# Single substitutions in a minibinder against an Acidobacteriota acylphosphatase

The surface covered by the binder comprised a glycine-containing loop, the adjoining helix with its aromatic and arginine side chains, a proline–arginine loop and the C-terminal tail. The target was an acylphosphatase from an Acidobacteriota bacterium, and the binder was a 64-residue minibinder. All structures and changes in binding described here were predicted by computation, and none was measured.

Target sequence: MPREQRHIHIHGKVQGVGYRFFATRVARRLGLKGFIQNNRDGSVEATVEGEKSAIDEWIEELKEGPRYAEVTKIDQESKDFSGKLGDFDVKF

Starting binder sequence: HYNIDFEALSPEYQEMIIDIRAMLQEYVGEKKAEELMDKTYEMVEQGVSPSEVMSTIITEVDSL

Predicted structure:
């Protein structure tokens, strides 16, 4: 299974609604490595790596998000798998 | 005894607490949510980083 790293930016009503908690739970369930953090402009960004199919599944879940989140756009950029990211966690 | 003054916490700790509370209200019952919020504040009083607190609480929720 092909593995990659993906950098994403998540726009919308995505801070203060448990979005990073939600995203981390899904990433860990899917065996993904990386991190997620709030940006000062109100968006959320993440770097994730693992199997491409698992990353795609994770992003599909992130489009929904937790109950009070409203995702308006997710930008993605694929990069080579590094093998250097740790267990998926929230970065502050 | 050590009480946490939310308004005195750094922005990173405030953000972490808000996210944890929001998700606990959706995923666990009221009693368990109170227990995990107490654990959250205990870890904050002990100086545990926001990332480690968040990771610990996520792990607790996932083990239910």
């Amino acid at each position: 299974m092909p593995r990659e790293q993906r950098h994403i930016h998540i726009h919308g009503k995505v801070q203060g609604v448990g979005y990073r908690f939600f995203a981390t739970r899904v990433a860990r369930r899917l065996g993904l490595k990386g991190f997620i953090q709030n940006n000062r402009d109100g968006s959320v960004e993440a770097t994730v790596e693992g199997e491409k199919s698992a990353i795609d599944e994770w992003i599909e879940e992130l489009k929904e998000g937790p109950r009070y989140a409203e995702v308006t756009k997710i930008d993605q950029e694929s990069k080579d798998f590094s093998g250097k990211l740790g267990d998926f966690d929230v970065k502050f | 005894h050590y009480n946490i003054d939310f308004e005195a916490l750094s922005p990173e700790y405030q953000e972490m607490i808000i996210d944890i509370r929001a998700m606990l209200q959706e995923y666990v019952g009221e009693k368990k949510a109170e227990e995990l919020m107490d654990k959250t504040y205990e870890m904050v009083e002990q100086g545990v980083s926001p990332s480690e607190v968040m990771s610990t609480i996520i792990t607790e929720v996932d083990s239910l």

In the starting model, binder helix 1 lay along target residues Gly16 to Phe22 and also reached Pro66, Arg67 and Phe92. Helix 3 faced target Phe21, Thr24, Arg25 and Arg28, together with Val90 and Phe92 in the tail. Each variant was made from, and compared with, the best design at that point, termed the parent.

(1) Asp19→His, in helix 1, ranked far worse than the starting design. Binder Asp19 had rested against target Gly18, hydrogen-bonded to its backbone and formed a salt bridge with target Arg20. The variant could not be placed reliably on the target, so its contacts were unknown. A bulkier, largely neutral ring was probably a poor replacement for the small carboxylate.

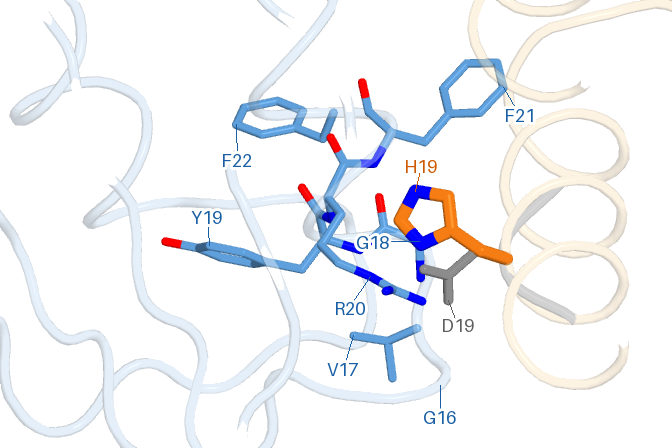
Asp19→His laid onto the parent's pose near target Gly18 and Arg20, with the old side chain in gray, the new one in orange and target residues in blue. Only one of the repeated predictions is pictured each time, with dashes for its possible hydrogen bonds; the text follows the consensus of the predictions, so the two can differ.

(2) Met23→Gln, in helix 1, made predicted binding far stronger, and this variant became the parent. Methionine had touched target Gly18, Phe21, Phe22 and Pro66, whereas glutamine kept only Gly18 and Phe21. A polar amide may have suited the backbone of the target loop better than a hydrophobic thioether. No new hydrogen bond was seen, however, and the contacts alone did not explain the gain.

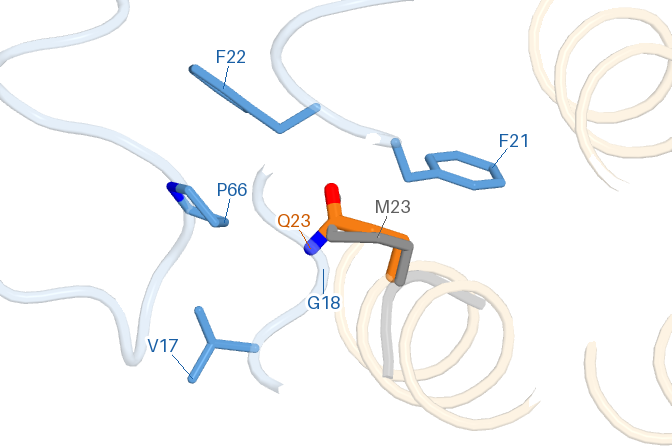
Met23→Gln with target Val17, Gly18, Phe21, Phe22 and Pro66.

(3) With Ser55→Glu, in helix 3, predicted affinity fell. The serine's hydrogen bond to target Arg28 became a salt bridge, while binder Ile58 lost its packing against target Arg25. The charge pair may have been worth too little to pay for ordering a longer side chain and loosening the packing nearby. Ser55 was retained.

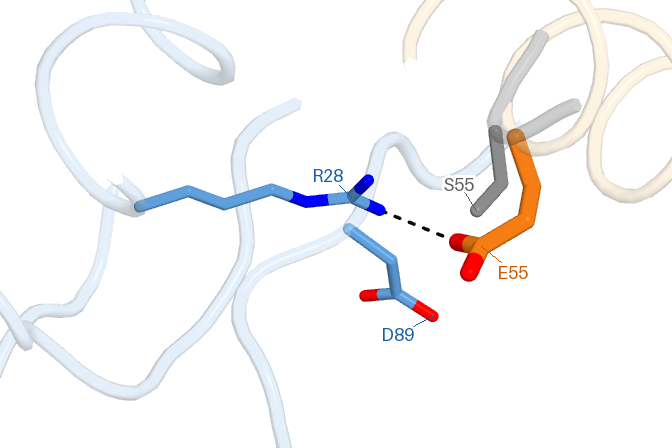
Ser55→Glu beside target Arg28 and Asp89.

(4) Glu15→Ser, in helix 1, ranked better and was carried forward alongside Gln23. A hydrogen bond to target Arg20 replaced the salt bridge, and binder Glu26 ceased to touch target Pro66. Because binder Asp19 already paired with that arginine, a further acid may have added little, and a short hydroxyl side chain could plausibly engage it at a lower cost in flexibility.

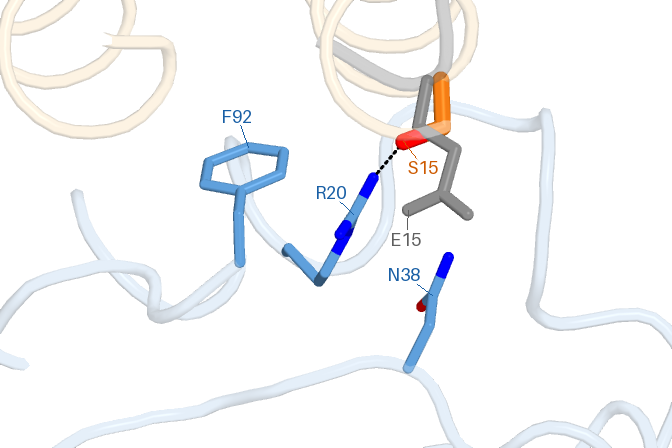
Glu15→Ser with target Arg20, Asn38 and Phe92.

(5) The Glu26→Thr variant, altered in helix 1, was predicted to bind far worse. Glutamate had lain against target Arg67 and hydrogen-bonded to its backbone, but threonine made no persistent contact with the target. The shorter side chain apparently could not span the gap to this loop.

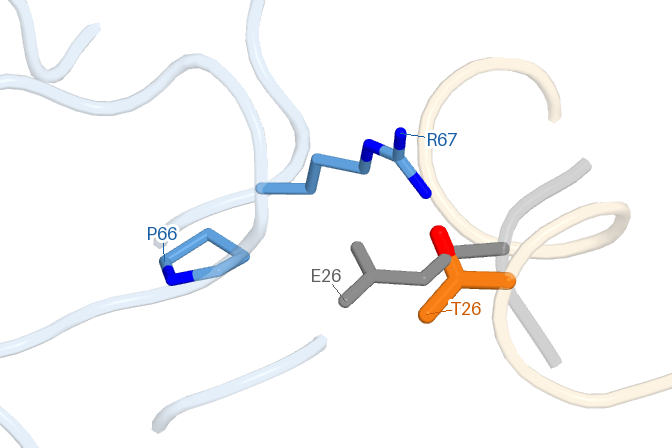
Glu26→Thr near target Pro66 and Arg67.

(6) Predicted affinity fell sharply with Ile20→Trp, in helix 1. Both side chains lay against target Phe21, but with tryptophan present, binder Met54 and Ile57 lost contact with that ring. Binder Asp19 also gave up its hydrogen bond to the target Gly18 backbone. New packing of Asp19 on target Arg20 and a hydrogen bond from binder Gln23 to the target Val17 backbone did not compensate. The large indole probably crowded the site and displaced its neighbours.

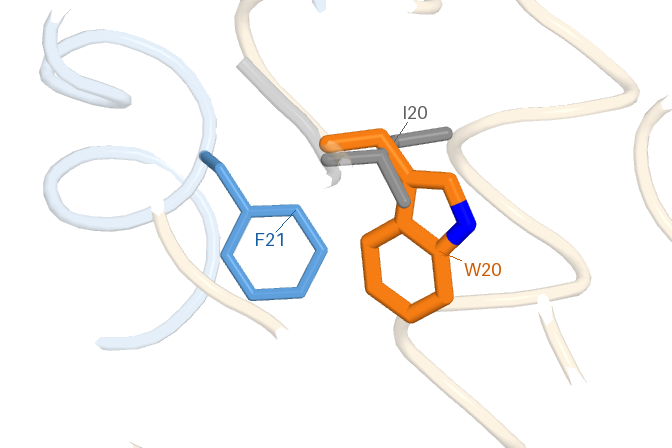
Ile20→Trp against target Phe21.

(7) Asp19→Glu led to much weaker predicted binding. Glutamate kept the contact with target Gly18 and the salt bridge with Arg20, against which it also packed, but it hydrogen-bonded to the backbone of target Arg20 and Phe21 instead of Gly18. Binder Ile58 and Thr59 gained contacts with target Arg28, while binder Ala22 and Val61 parted from target Val17 and Phe21, respectively. Since the charge was unchanged, the extra methylene seemed to have shifted the wider fit.

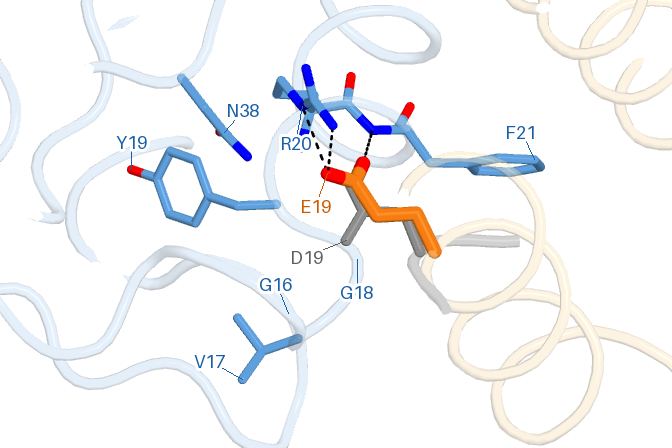
Asp19→Glu with target residues Gly16 to Phe21 and Asn38.

(8) Asp19→Gln ranked far below the parent. No dependable binding arrangement emerged, leaving the new contacts undefined. Glutamine is both longer than aspartate and uncharged, so it could not reproduce the salt bridge with target Arg20 and presumably fitted less well against the Gly18 backbone.

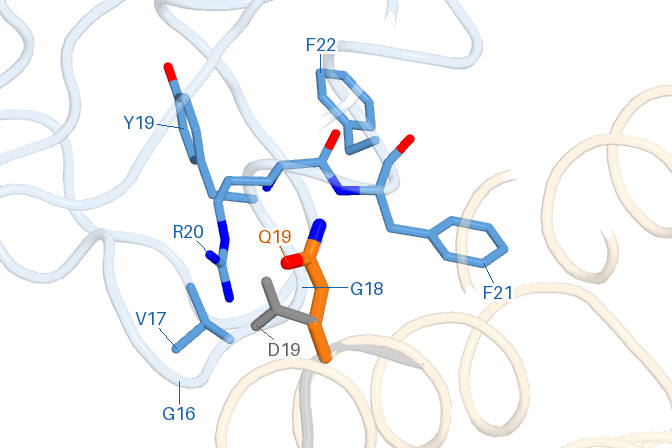
Asp19→Gln superimposed on the parent's pose, with target residues Gly16 to Phe22.

(9) Met54→Leu, in helix 3, weakened predicted binding. Leucine touched the same target residues as methionine, namely Phe21, Val90 and Phe92, and binder Ser51 gained packing against Phe92. The contacts therefore offered no clear cause. One possibility was that unbranched, flexible methionine filled the space between the target helix and tail more closely.

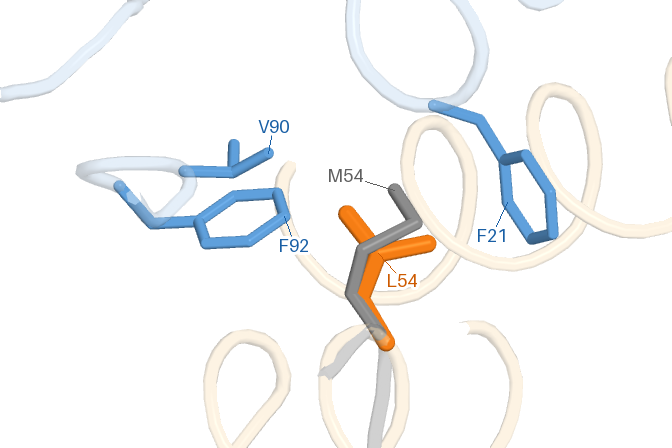
Met54→Leu among target Phe21, Val90 and Phe92.

(10) For Asp19→Tyr, predicted affinity fell steeply. The modelled complex was too uncertain to show what replaced the aspartate's bonds to target Gly18 and Arg20. Taken with the histidine, glutamate and glutamine variants, the result suggested that this position needed both a negative charge and a short reach.

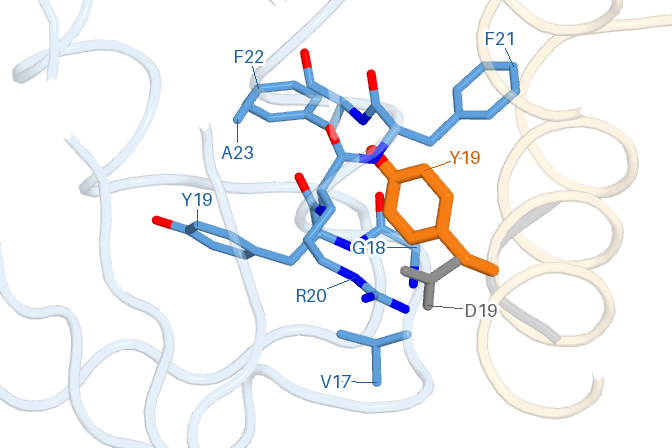
Binder Asp19→Tyr overlaid on the parent's pose, with target residues Val17 to Ala23.

(11) Asp62→Pro, near the end of helix 3, was predicted to bind worse. The salt bridge with target Arg25 gave way to a hydrogen bond from the binder backbone. Binder Leu64 gained packing on that arginine, and binder Gln23 on target Phe22. These additions probably did not offset the lost charge pair, and proline may also have distorted the last helical turn.

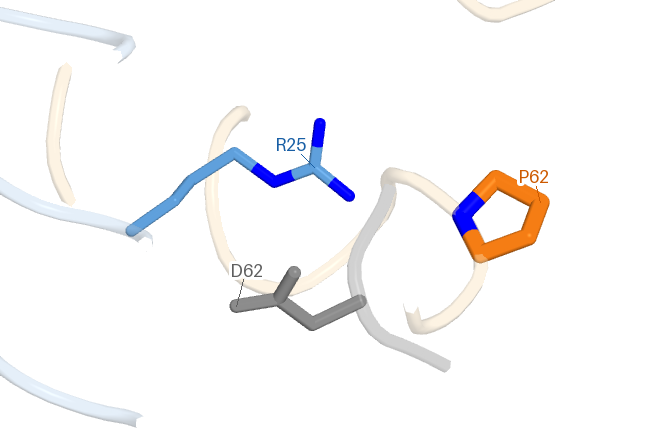
Asp62→Pro beside target Arg25.

(12) Tyr27→Phe, in helix 1, ranked far worse. Tyrosine had only grazed target Phe22 and Arg25, whereas phenylalanine sat against target Phe21, Thr24 and Val90, a patch covered by helix 3 in the parent. The change of partners suggested that removing the hydroxyl altered how the binder was seated, so the added hydrophobic contact need not have meant a better fit.

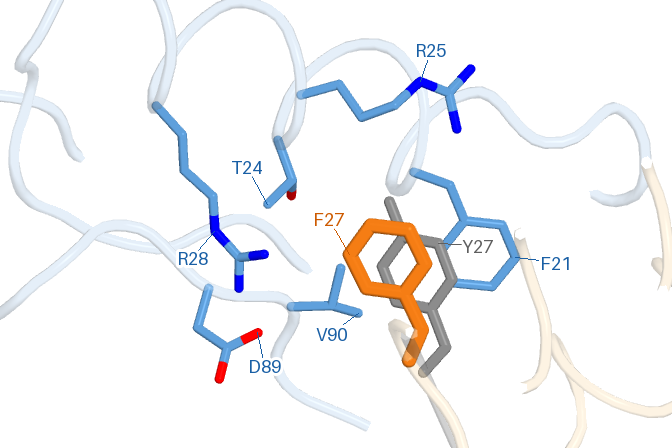
Tyr27→Phe with the parent laid onto the variant's pose, near target Phe21, Thr24, Arg25 and Val90.

(13) Predicted binding was far weaker after Ile58→Met, in helix 3. Isoleucine had nestled against Phe21, Thr24 and Arg25 on the target helix, and the variant yielded no trustworthy placement for comparison. A compact, branched side chain may have matched this surface in a way that the longer, more mobile methionine could not.

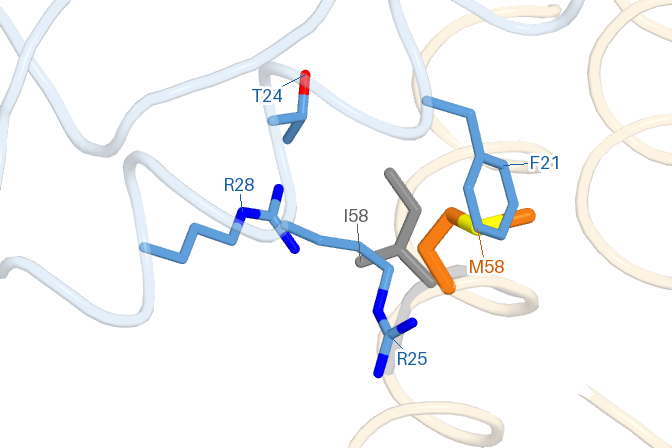
Ile58→Met laid onto the parent's pose, with target Phe21, Thr24, Arg25 and Arg28.

(14) Ser15→Thr lowered predicted affinity, and serine was kept. The hydrogen bond to target Arg20 persisted, while binder Gln23 gained contact with target Phe22 and binder Val61 lost contact with target Phe21. The added methyl group may have nudged the binder out of position. As serine also outranked glutamate, a small polar side chain appeared to suit this site.

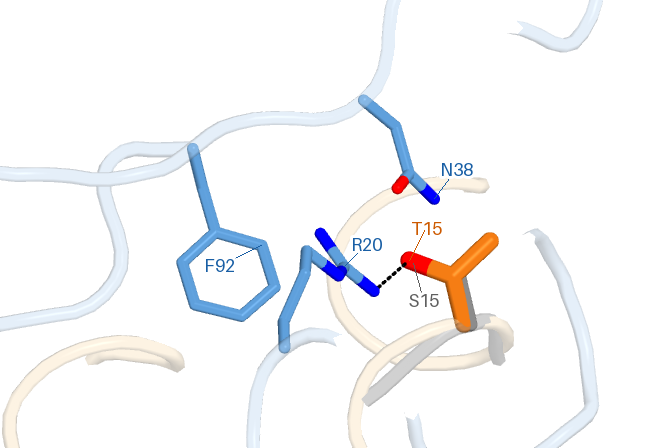
Ser15→Thr with target Arg20, Asn38 and Phe92.

(15) The Glu26→Met variant ranked far worse than the parent. Methionine still lay against target Arg67 but lacked the hydrogen bond to its backbone. Together with the threonine variant, this implied that reach alone was insufficient and that the carboxylate mattered, perhaps also through attraction to the arginine's charge.

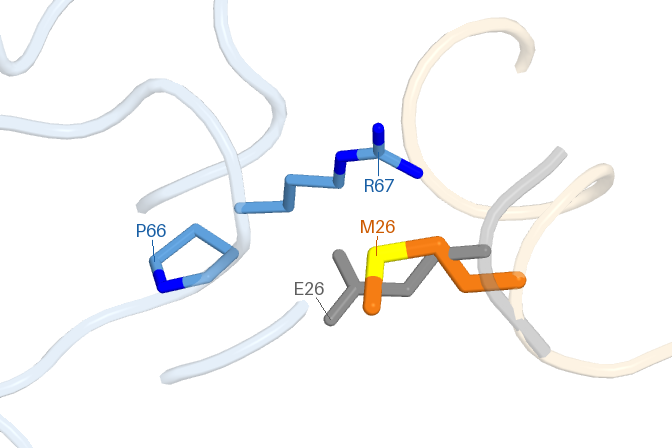
Glu26→Met near target Pro66 and Arg67.

(16) Ala22→Leu, in helix 1, caused a large fall in predicted affinity. Alanine had sat against target Val17, and the position of the leucine variant on the target could not be established. The helix probably approached the loop too closely here to accommodate much more than a methyl group.

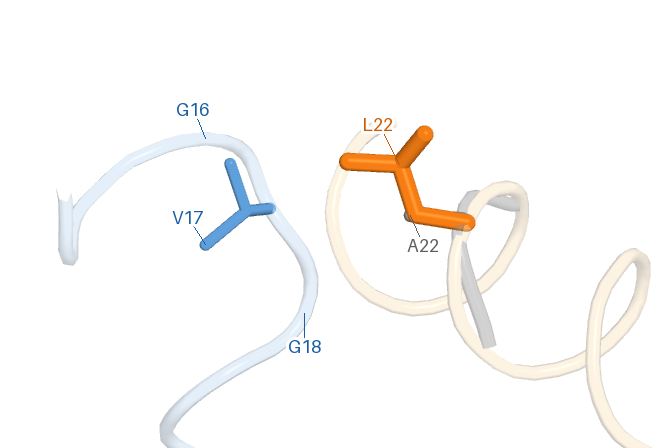
Ala22→Leu superimposed on the parent's pose, with target Gly16, Val17 and Gly18.

The best design overall was Glu15→Ser/Met23→Gln. It ranked far better than the starting design, and its interface was predicted with confidence.

Final binder sequence: HYNIDFEALSPEYQSMIIDIRAQLQEYVGEKKAEELMDKTYEMVEQGVSPSEVMSTIITEVDSL

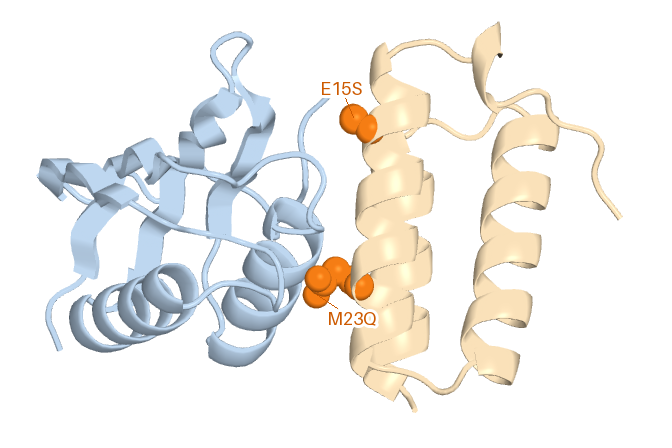
The final complex, with the target in pale blue, the binder in pale orange and the Glu15→Ser/Met23→Gln side chains as orange spheres.

Along binder helix 1, the predictions favored polar side chains of closely matched length. These were a short acid at position 19 for the target Gly18 backbone and Arg20, and a longer acid at 26 for the target Arg67 backbone. They also favored glutamine over methionine at 23, beside target Gly18 and Phe21, a small hydroxyl at 15 for target Arg20, and alanine at 22 against target Val17.

The hydrophobic centre of the modelled interface was target Phe21, surrounded by binder Ile20, Met54, Ile57, Ile58 and Val61. Where tested, isoleucine was preferred at 20 and 58 and methionine at 54. At the edge, binder Ser55 and Asp62 were the favored partners for target Arg28 and Arg25, respectively. Binder Glu12, Met16, Pro50 and Ser51 covered the target tail but, like Ile57 and Val61, were not varied. The predictions argued against added bulk at binder positions 19, 20 and 22, removal of the acids at 19, 26 and 62, and loss of the Tyr27 hydroxyl. They also did not favor an acid opposite every target arginine, since serine outranked a salt-bridging glutamate at both 15 and 55.